Mutating a minibinder against a bacterial MarR-type protein

An arginine, long and positively charged, stands on a target helix right after a pair of small residues and a glycine, one of several arginines that share this site with methionines and alanines. The target is a bacterial HTH marR-type domain-containing protein, and the binder is a 64-residue miniprotein. Every structure and outcome here is computed, with no binding experiment behind it.

Target sequence: MADNTTVDESLDVITDALLTASRLLMAISARSVGQVDETITIAQFRTLVILSNRGPVNLATLAGLLGVQPSATGRMVDRLVAAGLIDRLPHPTSRRELLAALTARGRDVVHQVTAHRRTEIAAIVAKMPPAERHGLVRALTAFTAAGGEPDVHLDADIDL

Starting binder: SKEIKKFMLKDFEEKAPYYPDGEIILRNFENLLNDFSDDDDEEDEEDILEFIFPQYLFLMSYFQ

The predicted pose of the binder on its target:
């Protein structure tokens, strides 16, 4: 019976294809950030996206959302403030608290990077044979469903 | 410590030439290290390494 060997090869081939795709998507993300601002890292961009989605938050909340220690979060925020991408604002009800919030430039960076990522991905999809595009949506939908819940914190639209 | 950061950077430098976007990944990690280059304070160093190391693993996955 050769069927068992064929099934094992198919799973390895599929897994390798996904790993290759993930490397491509990672490179697209890094390239998209770099084309908008060469000094911004993927980690910094993730911070900007969180602030874009959540609005102004204090540093403790931001550190929790990033899964990062407060001192490292503070250092990253300092760099983003110096770059003009984030401001520290007074908390409306607590004089001792400061909120990290996107500047207009920071919002613009989020929009531009997202637009670059979409453009690169769309260009790749456009080069695919039409028959393969048809199956890709169904396959990726099944894969995403199998791998996670709809509200998993690793959102597909967040630059990683 | 400074030696750990050097090791991680050298790891990227050794791999980058063999991949189409290896230089972009290397530059991203270099910029991350530069964000924390002024921090020689022993109290912050452990927290900073705890942030940097997951980023190292994430970016290094490009080469795996």
């Amino acid at each position: 019976m050769a069927d068992n060997t064929t099934v094992d090869e198919s799973l390895d081939v599929i897994t390798d294809a996904l790993l290759t795709a993930s490397r491509l998507l990672m490179a697209i993300s890094a390239r998209s950030v770099g084309q908008v601002d060469e000094t911004i890292t993927i980690a910094q961009f993730r911070t900007l996206v969180i602030l874009s989605n959540r609005g102004p938050v204090n540093l403790a909340t931001l550190a929790g959302l990033l899964g990062v220690q407060p001192s490292a979060t503070g250092r990253m925020v300092d760099r983003l403030v110096a770059a003009g991408l984030i401001d520290r604002l007074p908390h409306p009800t607590s004089r001792r608290e400061l909120l990290a919030a996107l500047t207009a430039r920071g919002r613009d960076v989020v929009h531009q990077v997202t637009a670059h990522r979409r453009t690169e991905i769309a260009a790749i999809v456009a080069k695919m044979p039409p028959a393969e595009r048809h199956g890709l949506v169904r396959a990726l939908t099944a894969f995403t469903a199998a791998g996670g819940e709809p509200d998993v914190h690793l959102d597909a639209d967040i630059d990683l | 410590s400074k030696e750990i950061k050097k090791f991680m950077l050298k790891d990227f430098e050794e791999k980058a030439p063999y991949y189409p976007d290896g230089e972009i990944i290397l530059r991203n990690f270099e910029n991350l290290l530069n964000d924390f280059s002024d921090d020689d304070d022993e109290e912050d160093e452990e927290d900073i390494l705890e942030f940097i190391f997951p980023q190292y693993l994430f970016l290094m996955s490009y080469f795996q």

Each trial mutates the baseline, meaning the best binder so far.

Trial 1. Would the binder bind better or worse after D39→E and F58→L?

Result: Neither; predicted binding is similar, and the baseline stays. The binder's loop residue 39 gives up its salt bridge to target R75. In helix 3, the smaller L58 keeps target M26 but loses target L160. Binder D44 gains contact with target S71 as binder Q55 leaves target A43, so some losses may be offset.

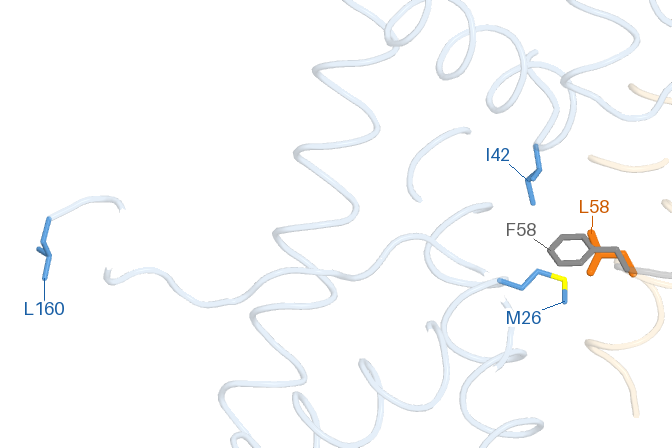
F58→L near target M26, I42 and L160, with the old side chain gray, the new one orange and target residues blue. The close-ups each come from a single predicted structure, whose polar contacts are dashed; some don't hold up in repeat predictions, and the text doesn't count them.

Trial 2. Is binding lower or higher after F36→Y?

Result: Higher, by prediction, and this becomes the baseline. The ring in helix 2 still rests against target A72 and R75, while its added hydroxyl allows a hydrogen bond to the A72 backbone. Gaining that bond without sacrificing packing probably explains the improvement.

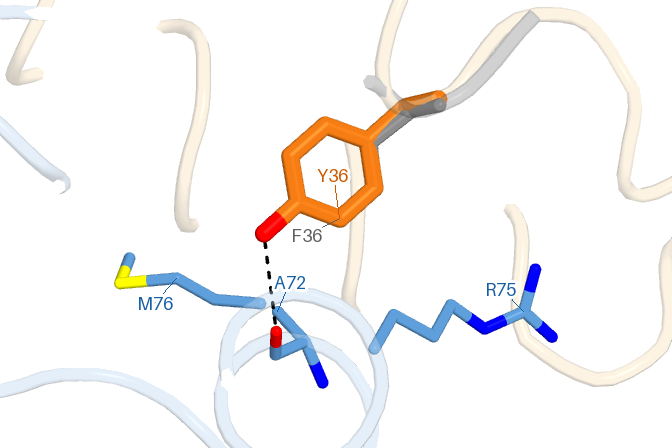
F36→Y beside target A72, R75 and M76.

Trial 3. Claim: the variant with D21→S and L32→N is a better binder than the baseline. Agree or disagree?

Result: Disagree; it is predicted to bind worse and is dropped. Binder D21, in a loop, lies against target A27 and pairs with target R31, while binder L32 grazes target T41. Serine removes a charge and asparagine a hydrophobic surface. Either could matter, but the variant cannot be placed reliably on the target.

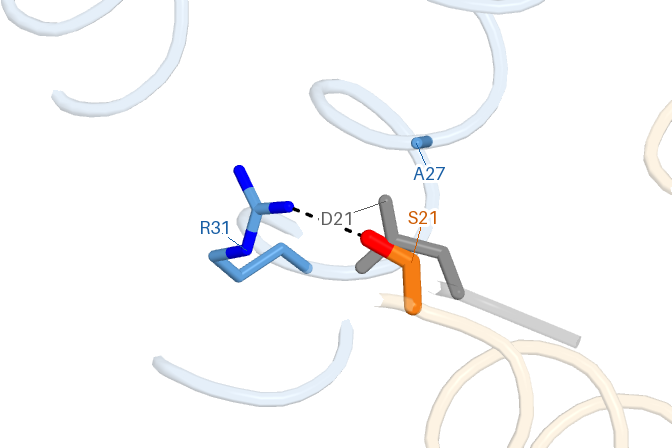
D21→S with target A27 and R31.

Trial 4. Is the effect of L32→F and Y36→R on affinity enhancing, neutral or detrimental?

Result: Strongly detrimental in the prediction, so neither is kept. No dependable binding arrangement emerges. Arginine replaces the ring that contacts target A72 and R75 and may be repelled by R75, while phenylalanine may crowd target T41. Their shares cannot be separated.

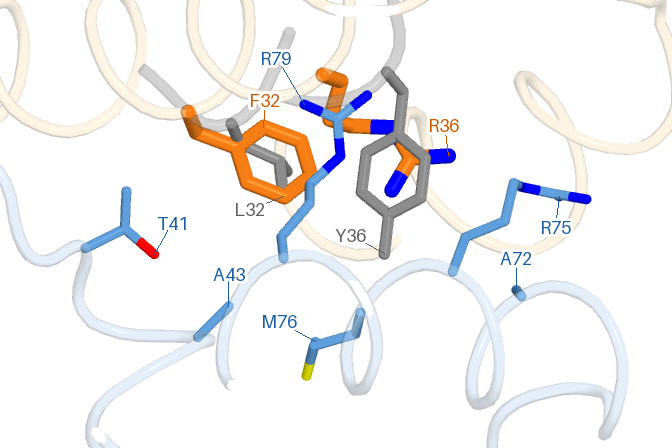
Y36→R and L32→F amid target T41, A43, A72, R75, M76 and R79.

Trial 5. How do I48→L and Y62→M affect affinity for the target?

Result: Predicted affinity decreases sharply, and the baseline stands. In the binder's helix 3, I48 meets target R75, and Y62 meets target R23 and M26. Both replacements are hydrophobic but differently shaped, which may disturb the fit. The variant's position is too uncertain to show new contacts.

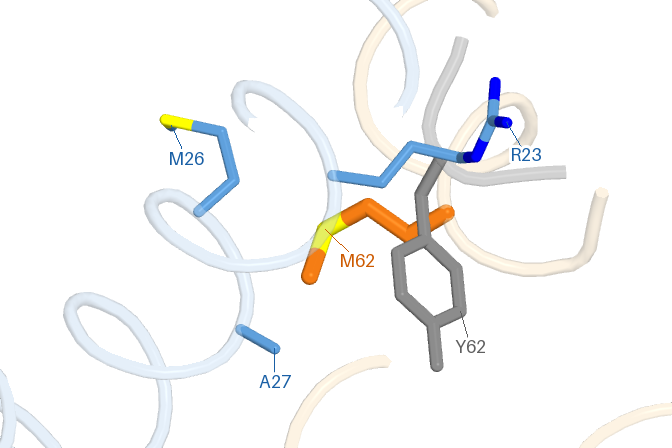
Y62→M near target R23, M26 and A27.

Trial 6. Would the P54→Q variant bind better or worse than the baseline?

Result: Better, as modelled, and Q54 is carried forward. The proline has no lasting target contact, and glutamine only brushes target G67, V68 and Q69. Binder D44, E50 and Y62 even lose interactions with target R75, Q69 and M26, respectively. Contacts explain little here. Proline lacks the backbone NH that helices use for hydrogen bonding, so replacing it may steady helix 3.

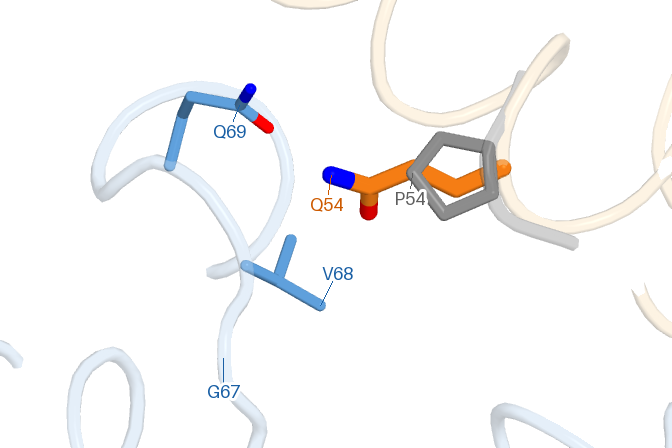
P54→Q alongside target G67, V68 and Q69.

Trial 7. Would the binder bind better or worse after I24→V and L32→V?

Result: Better in the prediction, and both join the baseline. In helix 2, V24 preserves the packing on target A30 and R31, and V32 settles against target T41, which leucine only skims. Binder N31 also gains target T39, and binder F58 gains target I42. Smaller side chains may seat the helix more snugly, though neither mutation is tested alone.

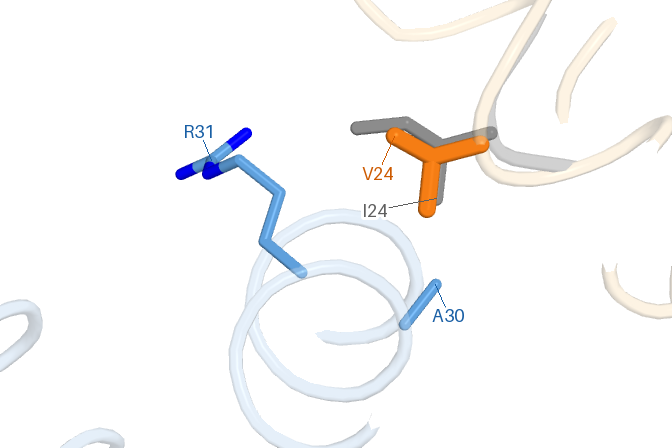
I24→V against target A30 and R31.

Trial 8. Is binding lower or higher after I25→M?

Result: Neither; computed binding is essentially the same, so I25 stays. The flexible methionine in helix 2 extends its contact from target M26 to A27 and A30. Binder N28 gains a hydrogen bond to the backbone of target I42, but binder Y36 loses packing on target A72. These changes may cancel.

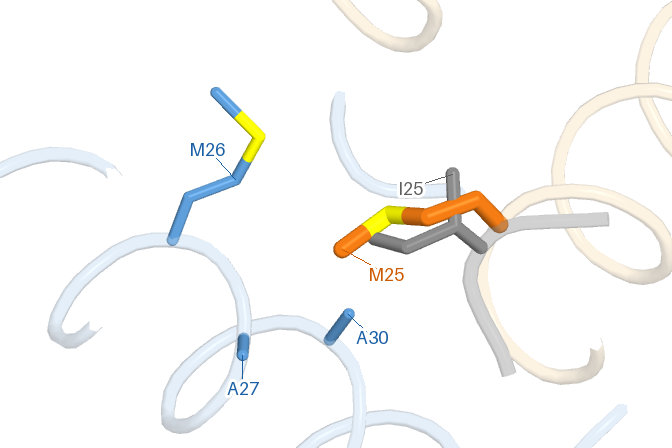
I25→M next to target M26, A27 and A30.

Trial 9. Claim: the Y62→M variant is a better binder than the baseline. Agree or disagree?

Result: Disagree; predicted binding is worse, and Y62 remains. Tyrosine now lies against target R23 and A27, whereas methionine meets M26 and A27. Binder D21 also loses target A27, and binder I25 loses target M26. A broad ring appears to suit the arginine's flat end better. This mutation may therefore account for part of the loss in trial 5.

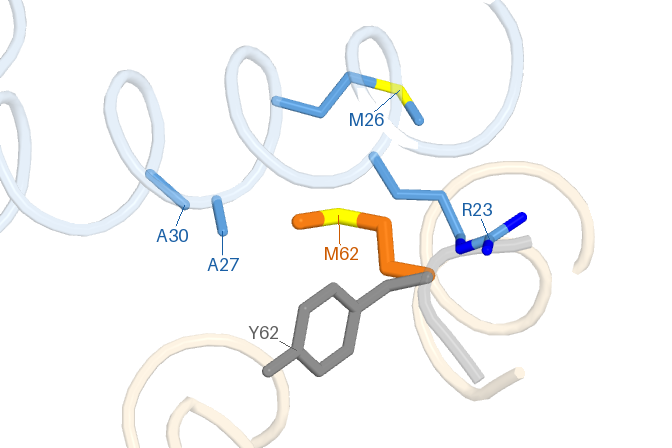
Y62→M among target R23, M26, A27 and A30.

Trial 10. Is the effect of D40→E on affinity enhancing, neutral or detrimental?

Result: Neutral by prediction, leaving the baseline unchanged. The loop aspartate has no stable target contact, while the longer glutamate forms a salt bridge with target R75. A charge pair on a flexible loop may earn little, since water competes for both partners.

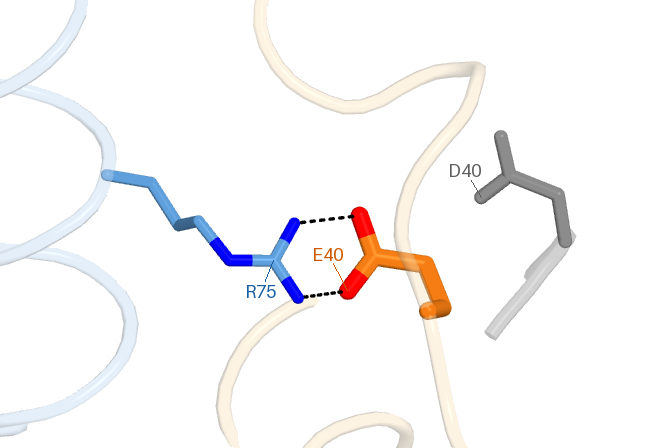
D40→E near target R75, with the old binder overlaid on the new pose.

Trial 11. How do I25→M and N34→D affect affinity?

Result: There is no discernible predicted effect, and neither is adopted. Binder M25 again spreads over target M26, A27 and A30. Residue 34 in helix 2 only grazes target R79 in either form, so its new negative charge seems poorly placed to help.

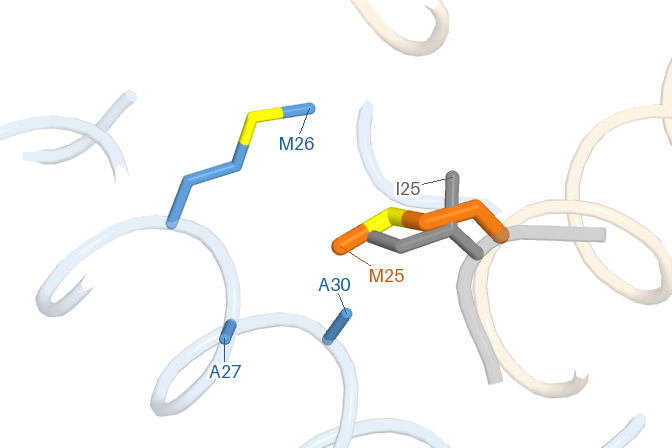
I25→M facing target M26, A27 and A30.

Trial 12. Would the variant with F53→Q and L57→Q bind better or worse than the baseline?

Result: Better, as computed, and it becomes the baseline. Neither helix 3 position holds a steady target contact before or after, so contacts do not explain the gain. Swapping hydrophobic side chains for polar, helix-friendly glutamines may favor the binder shape that fits the site.

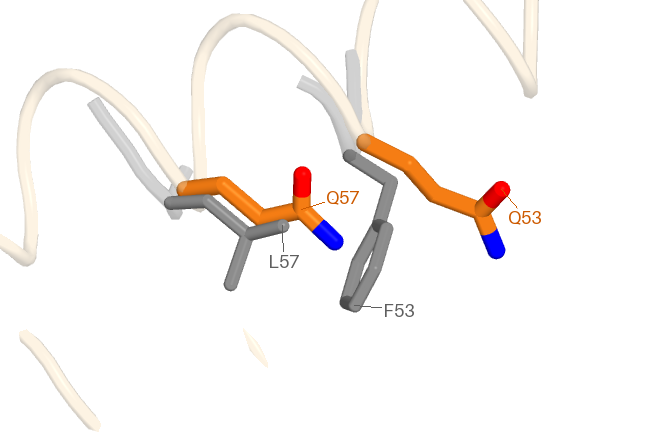
F53→Q and L57→Q, with no target residue close enough to draw.

Trial 13. Would the binder bind better or worse after D35→S and L59→E?

Result: Far worse, according to the prediction, and both are discarded. Binder D35 in helix 2 hydrogen-bonds to target Q44 and forms a salt bridge with target R79; serine merely brushes them and T41. In helix 3, E59 puts a charge near hydrophobic target M26 and loses leucine's light touch on target I42. Either mutation could be costly.

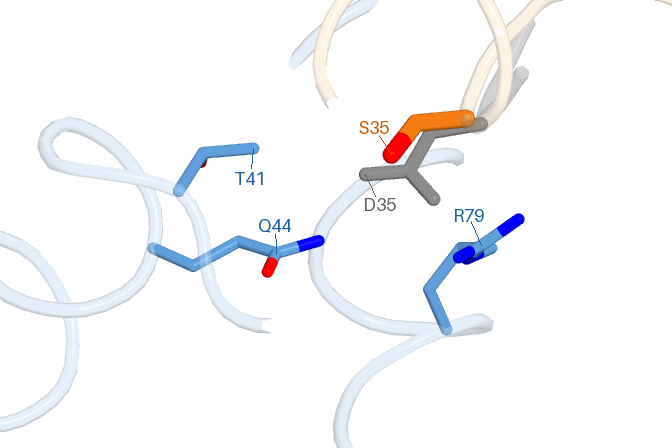
D35→S near target T41, Q44 and R79.

Trial 14. Is binding lower or higher after Y18→N?

Result: Neither; the prediction is essentially unchanged, and Y18 stays. This helix 1 position makes no sustained target contact with either side chain, which probably explains the tolerance.

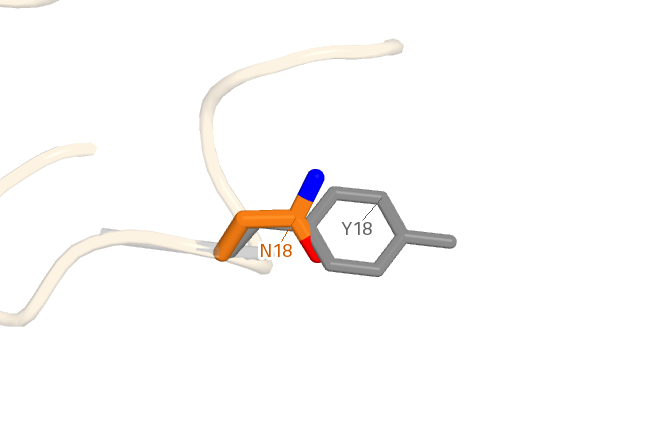
Y18→N, with no target residue near enough to show.

Trial 15. Claim: the variant with I25→M and D40→E is a better binder than the baseline. Agree or disagree?

Result: Disagree; predicted binding is about equal, so the baseline holds. Binder M25 again adds target A27 and A30, but this time binder E40 forms no lasting contact. Its earlier salt bridge appears unreliable.

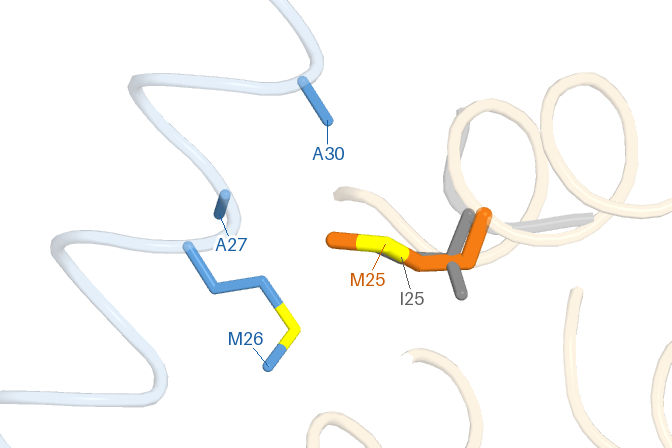
I25→M with target M26, A27 and A30.

Trial 16. On the current baseline, are I25→M and N34→D enhancing, neutral or detrimental?

Result: Neutral in the model, and neither is kept. Residue 34 has no steady target partner in either form. Binder M25 makes its wider contact and binder L59 packs against target M26, yet more contact need not mean tighter predicted binding.

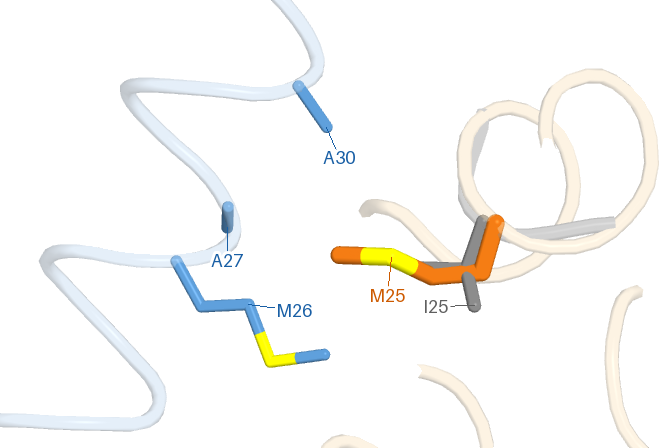
I25→M beside target M26, A27 and A30.

Trial 17. How do D21→W and Q55→I affect affinity?

Result: Predicted affinity decreases greatly, and the pair is dropped. Binder W21 still lies against target A27 and R31 but cannot form the salt bridge. In helix 3, I55 presses on target A43, which glutamine only skims, while binder I25 loses target M26. Together with trial 3, this suggests that D21's charge matters, although both trials include another mutation.

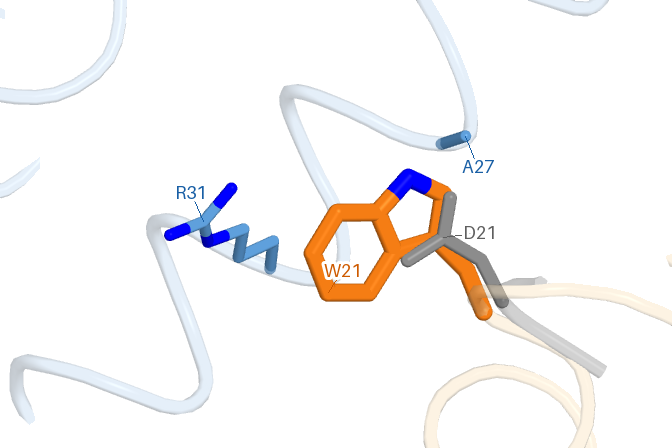
D21→W against target A27 and R31.

Trial 18. Would the variant with D47→H and L59→M bind better or worse than the baseline?

Result: Worse, as predicted, so the baseline stays. In helix 3, histidine keeps contact with target Q69 but loses aspartate's hydrogen bond to target S71. Binder M59 brushes target M26 and no longer reaches I42, while binder F58 gains target L160. The missing hydrogen bond is a plausible, unproven cause.

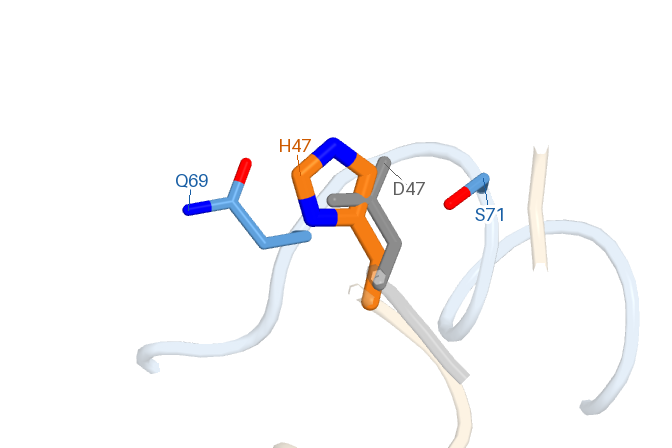
D47→H beside target Q69 and S71.

The best design overall comes from trial 12 and carries I24→V, L32→V, F36→Y, F53→Q, P54→Q and L57→Q. It is predicted to bind far better than the start, with a confidently modelled interface.

Final binder: SKEIKKFMLKDFEEKAPYYPDGEVILRNFENVLNDYSDDDDEEDEEDILEFIQQQYQFLMSYFQ

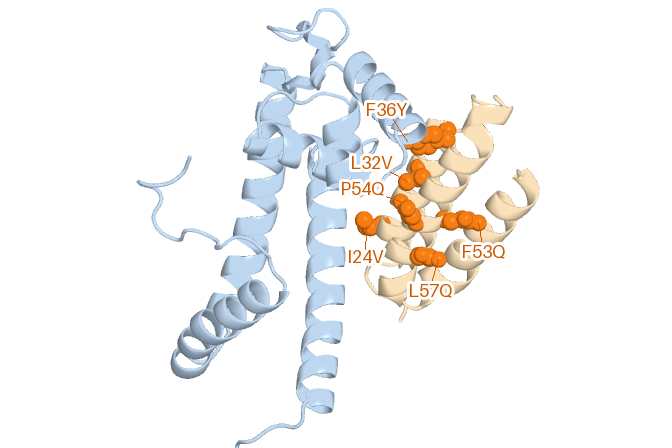
The final complex, with the target pale blue, the binder pale orange and side chains that differ from the start as orange spheres.

What does this target want from a binder? The predictions favor tyrosine at binder position 36, bonding to the backbone of target A72, and at 62, against target R23. They also favor keeping binder D21 for target R31, D35 for target Q44 and R79, and D47 for target S71, though each is only changed alongside another mutation.

Hydrophobic packing comes from compact valines at binder 24 and 32, from I25 and F58 on target M26, and from F51 against target A43, V68, A72 and M76. That last binder residue is never varied, nor are N28 and N31, which meet the target's loop around T39 to T41. Glutamines at binder 53, 54 and 57 are favored despite little direct contact.

The predictions argue against proline at binder 54 and methionine at 62, and more tentatively against removing the anchoring aspartates, putting arginine at 36 or placing a charge at 59. Extra reach at 25 and acidic replacements at 34 or 40 bring no predicted gain.